# Side-chain swaps in a nanobody against a Propionibacteriaceae serine kinase

The target is a serine kinase from Propionibacteriaceae, or possibly one domain of it: MIPELSDHELTQALGRTPGRRERQAAGEVIWFDDDRVLLADLAVPGAGAGAVFDGLLDAAARVGHLTMVLDEPPVRAIVVDGALPGSRQAVAADGRAVLTLVLPRGFPAGAEIAAARLLADRLQ

The starting binder is a 116-residue nanobody: EVQLVESGGGLVQPGRSLTLSCAASGFNILFATMGWYRQAPGKQRELVAAIDITETYYADSVKGRFTISRDNAKNSIYLQMNSLRPEDTALYYCAAKPFLTFESYWGQGTQVTVSS

The two are predicted to dock like this:
């Protein structure tokens, strides 16, 4: 399940004012002018969020592209690079959920860290 | 099993058009960054265009001529290539990087040859 994030919280974390939102099957697309952000819970039914998050940590250790933002069990939050330059994925997970904000380019430096903290706050 | 199958390459004259297709299976492209890369002989592979739910990207060399698109129902992406030039000649690869992964998946490539 994805959390409700207010326009104020998103503005404070991401440094840009959200506009229209569109709910999809497993997530929410949020427009910031012409740019889009995906808010999703990417937990796989039956696999457990812990296993998914451990897999991310194993993969990150192999490639060295992970920023740990919070490690206060059972909640952990990280930032990983996306496929495109400037794209970032803010992730917070516990034993049930893998909350993710996928950010394209065009957001201020540090937005990905603040996003990860915002997601982690929803799990604490 | 993740699979990416490209099609649509061929031999065309300069100024003409081609559409490349990439059918994905084993994952939902809605939660991945999908892209087209190309590699000419003796050159490094370069990103041509990419798309995900948050953004669309084009290399400067193809802006205005190429258009990437996505069909979620068919789990496929496309590259419409207009105003083709000899320098667009390359092996074109479909690539996928699902969210929350660090590795990319690649297709076998489809050859595009632009010659007069």
């Amino acid at each position: 399940m994805i959390p409700e994030l207010s326009d104020h919280e998103l503005t404070q974390a991401l440094g840009r004012t959200p506009g229209r939102r569109e709910r999809q099957a497993a997530g929410e697309v949020i427009w910031f002018d012409d740019d889009r952000v995906l808010l999703a819970d990417l937990a796989v039914p039956g696999a457990g969020a812990g296993a998914v998050f451990d897999g991310l940590l194993d993969a990150a250790a192999r490639v060295g592209h992970l920023t740990m933002v919070l490690d206060e069990p059972p909640v952990r939050a990280i930032v990983v690079d996306g496929a495109l330059p400037g794209s970032r994925q803010a992730v917070a997970a516990d034993g049930r959920a893998v909350l993710t904000l996928v950010l394209p380019r065009g957001f201020p430096a540090g937005a990905e860290i603040a996003a990860a903290r915002l997601l982690a706050d929803r799990l604490q | 099993e993740v699979q990416l199958v490209e099609s649509g390459g061929g031999l065309v004259q300069p100024g003409r058009s081609l559409t490349l297709s990439c059918a994905a299976s084993g994952f939902n492209i809605l939660f991945a960054t999908m892209g087209w890369y190309r590699q000419a002989p003796g050159k490094q592979r370069e990103l041509v265009a990419a798309i995900d739910i948050t953004e669309t990207y084009y290399a400067d060399s193809v802006k205005g001529r190429f258009t990437i698109s996505r069909d979620n129902a068919k789990n496929s992406i496309y590259l419409q290539m207009n105003s083709l030039r000899p320098e667009d000649t390359a092996l074109y690869y479909c690539a996928a990087k699902p969210f929350l992964t660090f590795e990319s998946y690649w297709g076998q490539g489809t050859q595009v040859t632009v010659s007069s």

The site is largely hydrophobic. It spans target strands carrying Val29, Leu38 and Val102, a helical stretch with Leu56 and Val63, and loops bearing Leu42, Leu84 and the charged Arg105. Numbering runs sequentially along each chain and follows no antibody scheme.

All structures and binding effects here are computed, not measured, and may be mistaken. Each step makes one swap in the baseline, the best design so far.

## Step 1: Phe102 to Gly

The binder's Phe102, in CDR3, lies against target Leu56, Ala59, Ala60, Val63 and Val80. What is the binding outcome of swapping it for Gly?

Prediction: Greatly impaired binding. Gly only grazes target Ala59, and binder Leu100 loses its backbone hydrogen bond to target Gln89. Removing the ring probably leaves this hydrophobic patch uncovered and loosens the loop. The starting design remains the baseline.

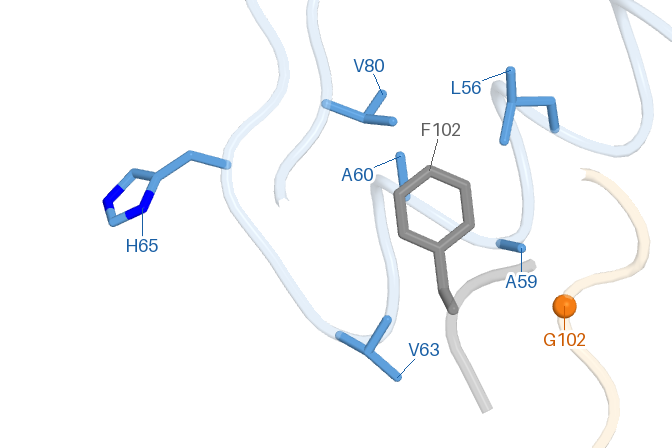
Phe102 to Gly, with the old side chain in gray, the new residue in orange and target residues, including Leu56, Val63 and Val80, in blue. The close-ups each come from a single predicted structure, whose polar contacts are dashed; the text counts only contacts that most of the models share.

## Step 2: Thr54 to Phe

In CDR2, the binder's Thr54 sits among target Arg36, Val37, Val102 and Pro104. Is a swap to Phe harmful or helpful?

Prediction: Very harmful, apparently. The variant cannot be placed reliably on the target, so its contacts are unknown. A space that suits the small, branched Thr may be too tight for an aromatic ring.

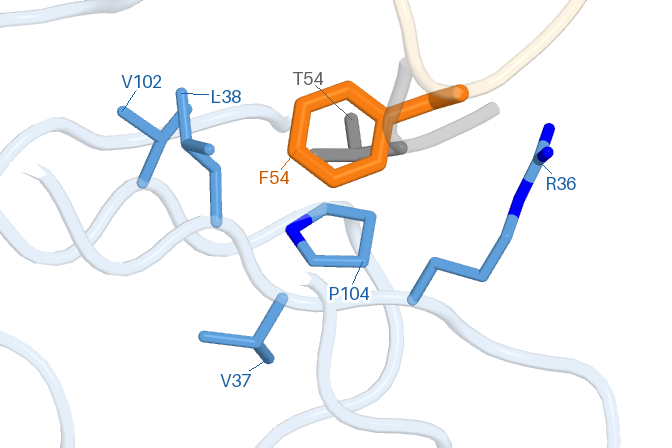
Thr54 to Phe beside target Arg36, Val37, Val102 and Pro104.

## Step 3: Thr54 to Leu

The baseline keeps Thr54, touching target Arg36, Val37, Val102 and Pro104. Is Leu here positive, negative or null for affinity?

Prediction: Strongly negative, most likely. Again no dependable binding geometry emerges. Leu and Phe are both larger than Thr and both lack its hydroxyl, so size, lost polarity or both could be responsible.

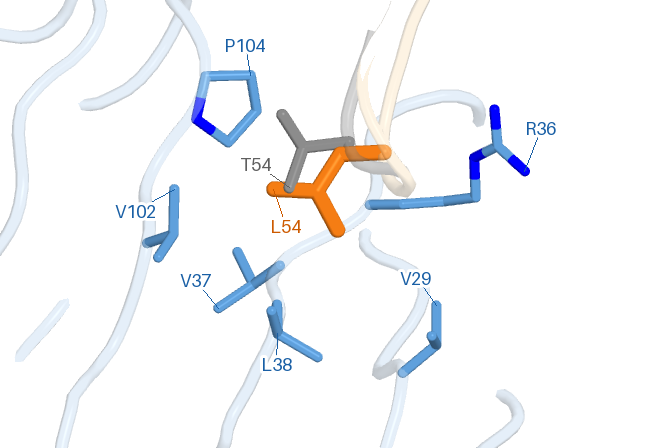
Thr54 to Leu with target Arg36, Val37, Leu38 and Pro104.

## Step 4: Asp52 to Ile

The binder's Asp52, also in CDR2, only brushes target Arg36. Does a swap to Ile improve complementarity at the interface?

Prediction: No, binding worsens sharply, and the nanobody's placement becomes uncertain. So faint a contact does not explain the loss. Asp may help shape the loop, or its charge may favor the nearby arginine.

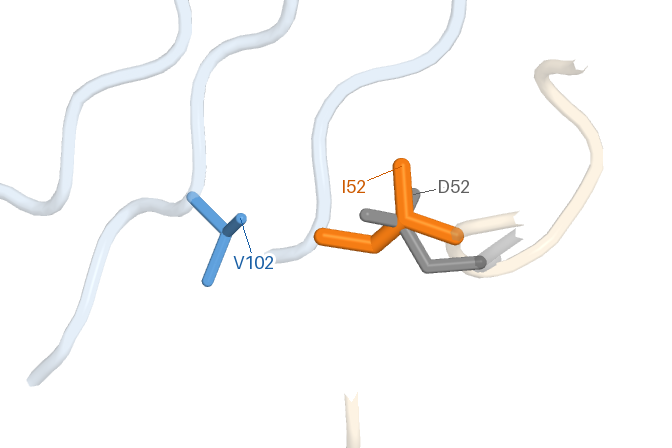
Asp52 to Ile near target Val102, with the variant laid onto the baseline's pose.

## Step 5: Phe99 to Arg

Phe99, in the binder's CDR3, rests on target Leu38, Gln89 and Val102. How does binding fare with Arg in its place?

Prediction: Severely impaired binding. Arg makes only glancing contact with target Leu42. Contacts elsewhere rearrange, with binder Thr54 gaining a backbone hydrogen bond to target Arg36 but leaving Pro104. A flexible, charged side chain seems a poor substitute for a ring on this mostly nonpolar surface.

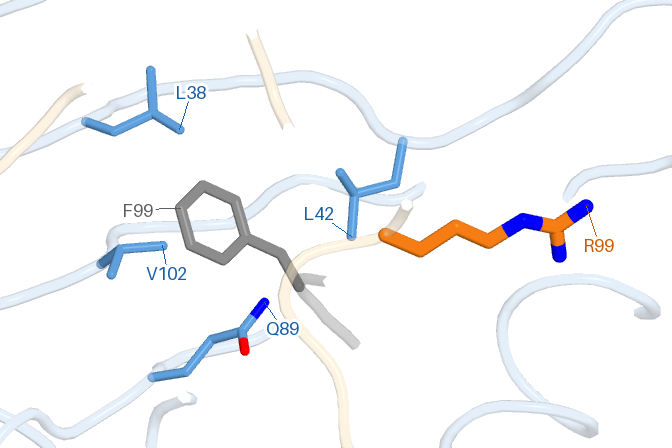
Phe99 to Arg among target Leu38, Leu42, Gln89 and Val102.

## Step 6: Glu55 to Trp

The binder's Glu55, in CDR2, touches target Leu84 and Pro104 and forms a salt bridge with Arg105. Does Trp here help or harm?

Prediction: It appears to do great harm. Trp lies against target Leu84, Pro85, Pro104 and Arg105, but cannot form the salt bridge. The broader packing probably fails to repay the lost charge pairing.

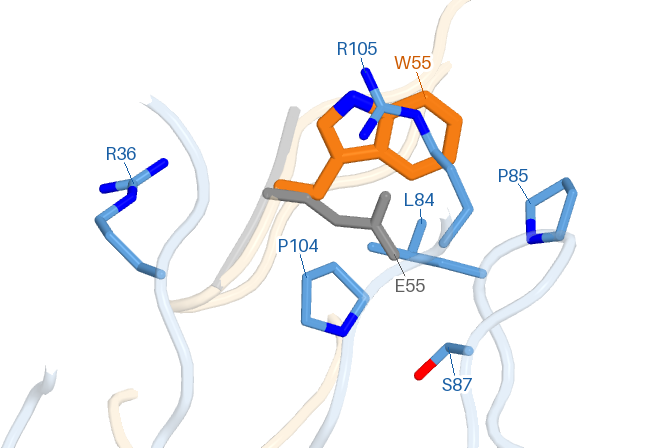
Glu55 to Trp with target Leu84, Pro85, Pro104 and Arg105.

## Step 7: Phe102 to Asp

The binder's Phe102 covers the target patch formed by Leu56, Ala59, Ala60, Val63 and Val80. Does a swap to Asp rate as positive, negative or null for affinity?

Prediction: Heavily negative, most likely. Asp finds no lasting contact and the nanobody shifts, with its Lys97 leaving target Ala83 and its Ala50 leaving target Leu84. A carboxylate is costly to bury against nonpolar side chains, which probably compounds the loss of the ring.

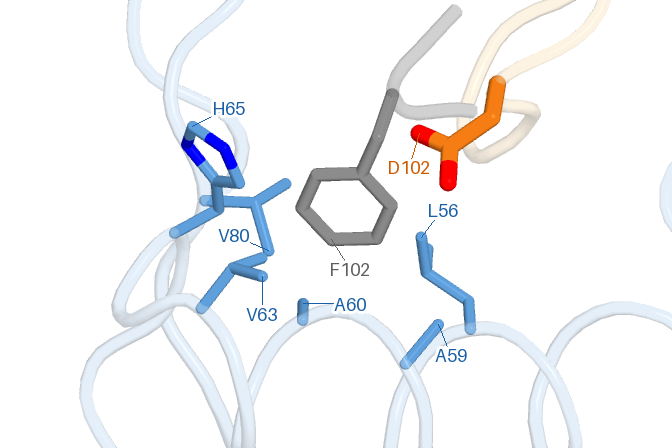
Phe102 to Asp beside target Leu56, Ala59, Ala60 and Val63.

## Step 8: Glu55 to Pro

The baseline's Glu55 pairs with target Arg105 while leaning on Leu84 and Pro104. Does Pro make a better match for this surface?

Prediction: No, binding becomes much worse, and no trustworthy pose is found. Pro removes the negative charge and restricts the backbone, so it may distort CDR2 as well as break the salt bridge.

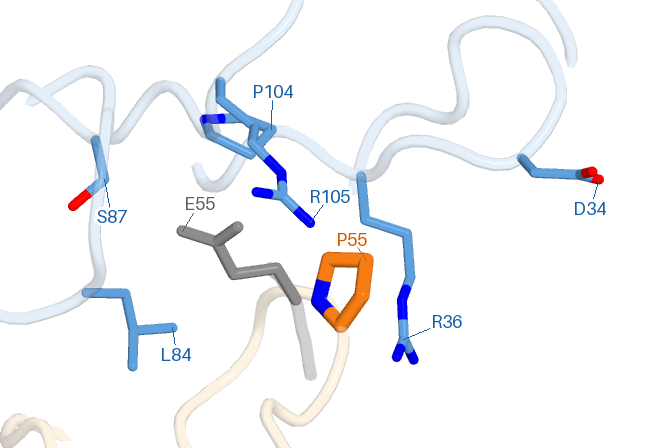
Glu55 to Pro near target Leu84, Pro104 and Arg105.

## Step 9: Glu55 to Tyr

What happens to binding when the same binder residue, Glu55, in contact with target Leu84, Pro104 and Arg105, becomes Tyr?

Prediction: Greatly impaired binding. Tyr still meets target Leu84 and Pro104 and adds a hydrogen bond to the backbone of Pro85. Trp, Pro and Tyr differ in shape yet all fare badly, which points to the missing salt bridge as their shared problem.

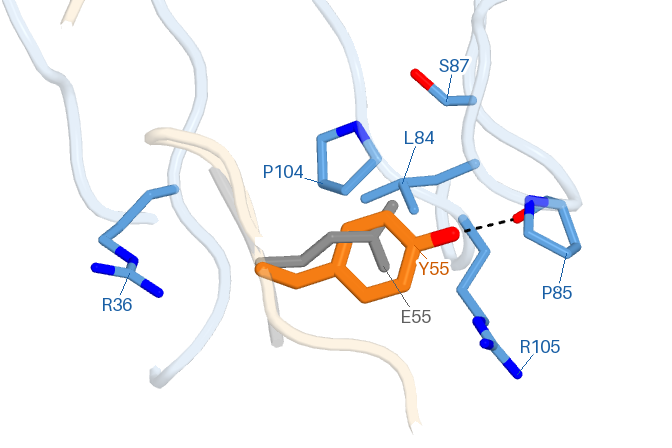
Glu55 to Tyr alongside target Leu84, Pro85, Pro104 and Arg105.

## Step 10: Leu100 to Trp

In CDR3, the binder's Leu100 touches target Leu42 and Leu56, and its backbone forms a hydrogen bond with target Gln89. Is a swap to Trp harmful or helpful?

Prediction: Harmful, apparently, though less so than the earlier swaps. Trp merely skims target Leu42, Val52 and Leu56, and the backbone bond to Gln89 passes to binder Phe99. The large indole may be unable to settle where Leu fits.

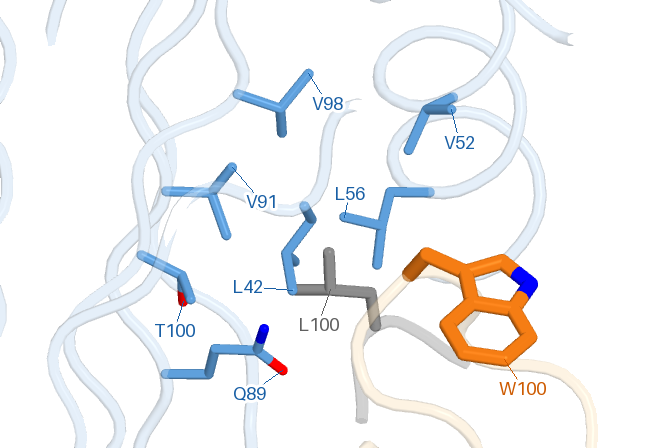
Leu100 to Trp with target Leu42, Val52, Leu56 and Gln89.

## Step 11: Leu100 to Ala

The baseline still has Leu100 against target Leu42 and Leu56. Is trimming it to Ala positive, negative or null for affinity?

Prediction: Null, most likely, and the baseline stays. Ala scarcely reaches either target leucine. Binder Phe99 again takes over the bond to target Gln89, and binder Thr54 gains a backbone bond to target Arg36. This position seems to tolerate lost bulk better than added bulk.

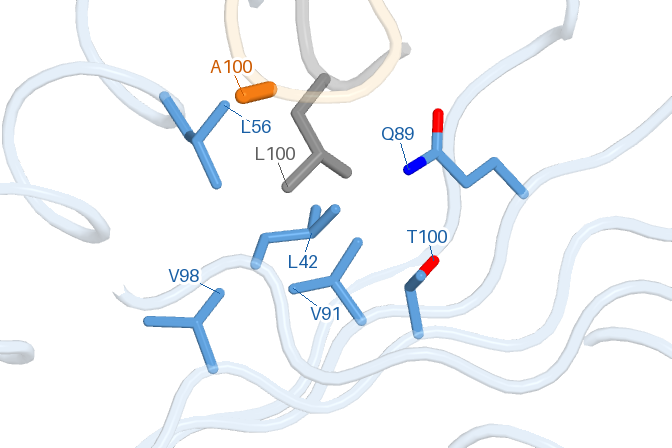
Leu100 to Ala near target Leu42, Leu56 and Gln89.

## Step 12: Ile53 to Tyr

The binder's Ile53, in CDR2, nestles against Val29 and Leu38 on the target's strands. Does Tyr improve the fit?

Prediction: No, binding worsens greatly. The modelled complex is too uncertain to show new contacts. A long ring with a polar tip plausibly cannot fit where the compact Ile meets these aliphatic side chains.

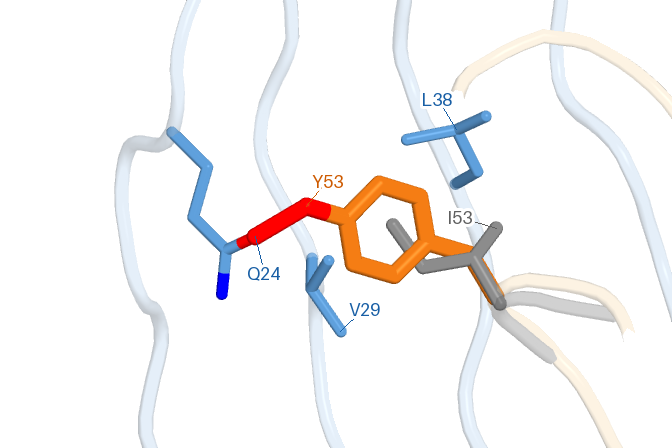
Ile53 to Tyr beside target Gln24, Val29 and Leu38.

## Step 13: Ile53 to Asp

What is the binding outcome if the binder's Ile53, resting on target Val29 and Leu38, becomes Asp instead?

Prediction: Severely impaired binding, again without a reliable pose. Asp would bring a charge to a greasy contact. Together with the Tyr result, this suggests that the position needs both moderate size and nonpolar character.

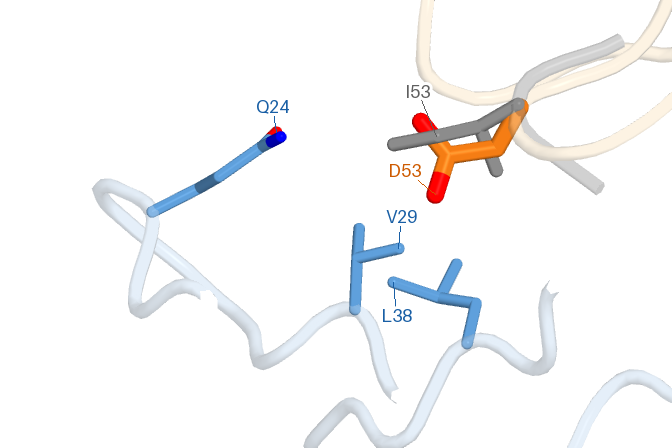
Ile53 to Asp, superimposed on the baseline's pose, with target Gln24, Val29 and Leu38.

## Step 14: Phe99 to His

The ring of binder Phe99 contacts target Leu38, Gln89 and Val102. Is exchanging it for His helpful or harmful?

Prediction: Very harmful, it seems. His keeps target Val102 and makes a backbone hydrogen bond to Gln89, but loses Leu38. The nanobody shifts, and its Leu100 comes away from target Leu56. As with Arg, the likely cause is a polar side chain where a hydrophobic ring fits better.

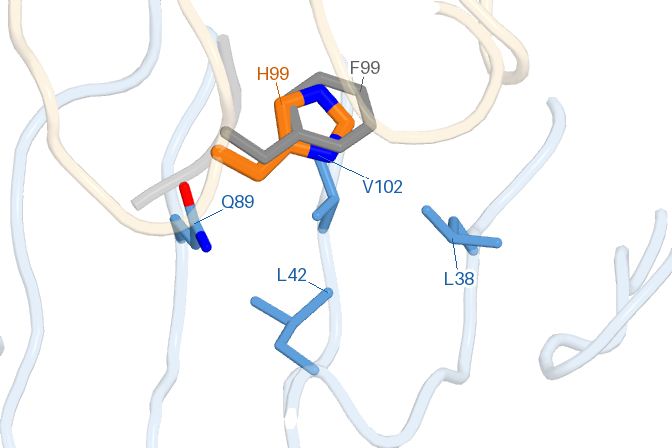
Phe99 to His among target Leu38, Leu42, Gln89 and Val102.

## Step 15: Ala50 to Val

The binder's Ala50, in CDR2, touches Leu84 on a target loop. Is a swap to Val positive, negative or null for affinity?

Prediction: Positive, most likely, and Val50 joins the baseline. Val meets the same Leu84, perhaps filling the space beside it more snugly. Binder Thr54 gains a backbone hydrogen bond to target Arg36, binder Lys97 bonds to the backbone of target Asp81, and binder Tyr57 reaches target Arg105.

Some packing is lost: binder Thr33 and Glu55 leave target Leu84, and binder Phe31 leaves target Leu38. The benefit may therefore reflect a wider resettling of the interface.

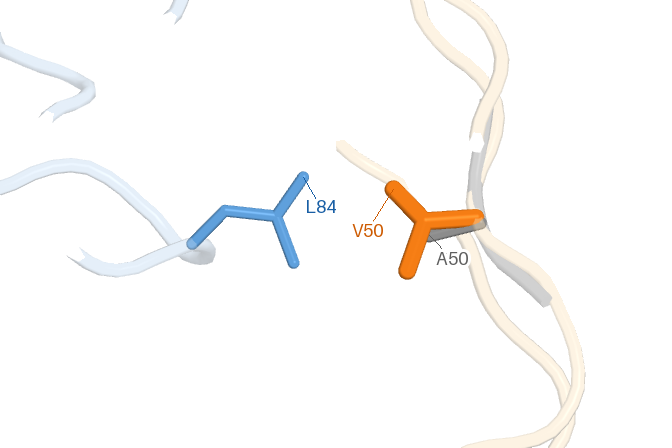
Ala50 to Val next to target Leu84.

## Step 16: Phe31 to Tyr

In the new baseline, Phe31 of CDR1 lies against target Ala26 and Leu42. Does Tyr improve complementarity here?

Prediction: Yes, binding improves, and Tyr31 is carried forward with Val50. Tyr touches the same target residues, so the contacts do not explain the gain. Its hydroxyl may suit a partly exposed position while the ring preserves the packing.

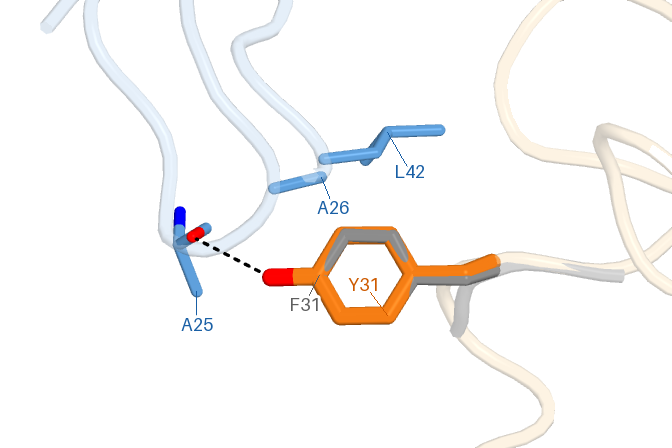
Phe31 to Tyr with target Ala25, Ala26 and Leu42.

## Step 17: Tyr57 to Phe

The binder's Tyr57, in CDR2, now rests on target Leu84 and Arg105. How does binding respond to a swap to Phe?

Prediction: Essentially unchanged binding, so the baseline keeps Tyr. Phe holds both contacts, suggesting that the ring does the work here and the hydroxyl adds little.

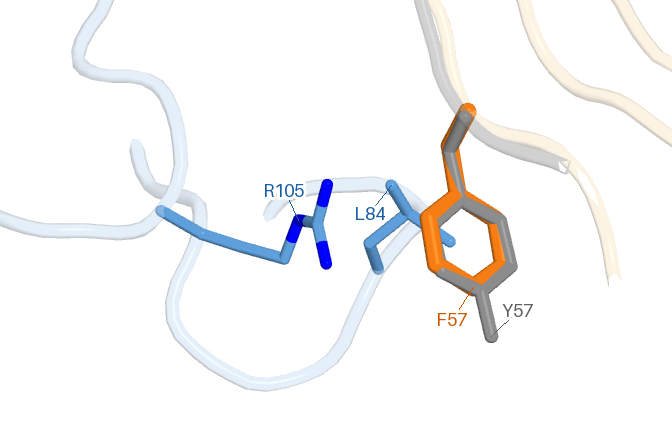
Tyr57 to Phe beside target Leu84 and Arg105.

## Step 18: Phe102 to Gly

With Val50 and Tyr31 in place, the binder's Phe102 touches target Leu56, Ala59, Ala60, Val63, His65 and Val80. Is Gly harmful or helpful in this setting?

Prediction: Very harmful, apparently. This time the nanobody has no convincing placement. The gains in CDR1 and CDR2 do not seem to relieve its dependence on the CDR3 ring.

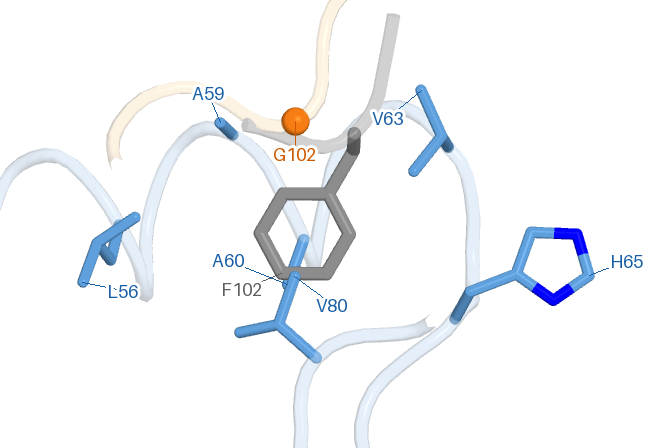
Phe102 to Gly, overlaid on the baseline's pose, with target Leu56, Val63, His65 and Val80.

## Step 19: Tyr31 to Ser

The baseline's Tyr31 sits against target Ala26 and Leu42. Does a swap to Ser count as positive, negative or null for affinity?

Prediction: Strongly negative, most likely, with no well-defined pose. Ser retains a hydroxyl but is probably too short to reach the same surface. The advantage of Tyr thus appears to depend on its ring.

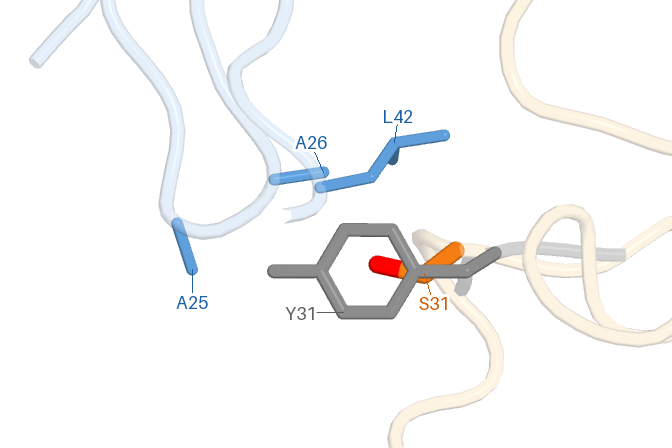
Tyr31 to Ser near target Ala25, Ala26 and Leu42.

## The resulting design

The best design carries Ala50 to Val and Phe31 to Tyr. It is predicted to bind better than the start, and its interface is modelled with confidence.

Its sequence is: EVQLVESGGGLVQPGRSLTLSCAASGFNILYATMGWYRQAPGKQRELVAVIDITETYYADSVKGRFTISRDNAKNSIYLQMNSLRPEDTALYYCAAKPFLTFESYWGQGTQVTVSS

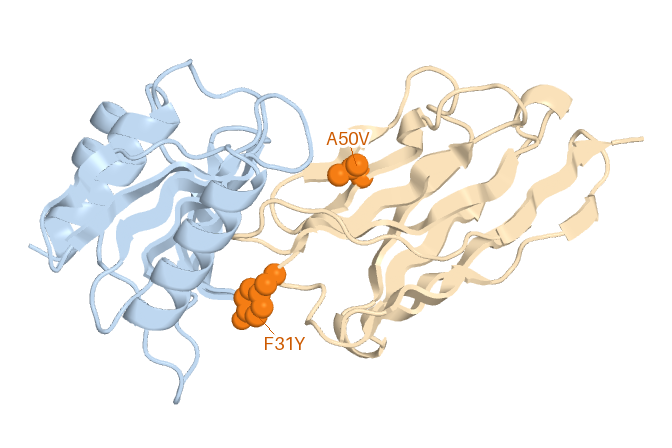
The whole final complex, with the target in pale blue, the binder in pale orange and the changed side chains, Tyr31 and Val50, as orange spheres.

## What does this target want from a binder?

The predictions favor hydrophobic rings in CDR3: Phe102 over the target patch around Leu56, Val63 and Val80, and Phe99 beside target Gln89 and Val102. They disfavor stripping away the first ring or replacing either with a polar or charged side chain. Binder position 100 is more forgiving, accepting Leu or Ala, though Trp fares worse.

In CDR2, they favor the compact Ile53 and Thr54 against the target's strands, Val over Ala at position 50 beside target Leu84, and an acidic Glu55 facing target Arg105. Binder Asp52 is best kept despite its sparse contact. Extra bulk at binder positions 53 and 54, an acid at 53 and trading the salt bridge for more packing are all expected to weaken binding.

The predictions also favor a ring at binder position 31 against target Ala26 and Leu42, preferably Tyr, while Tyr and Phe serve about equally at binder position 57.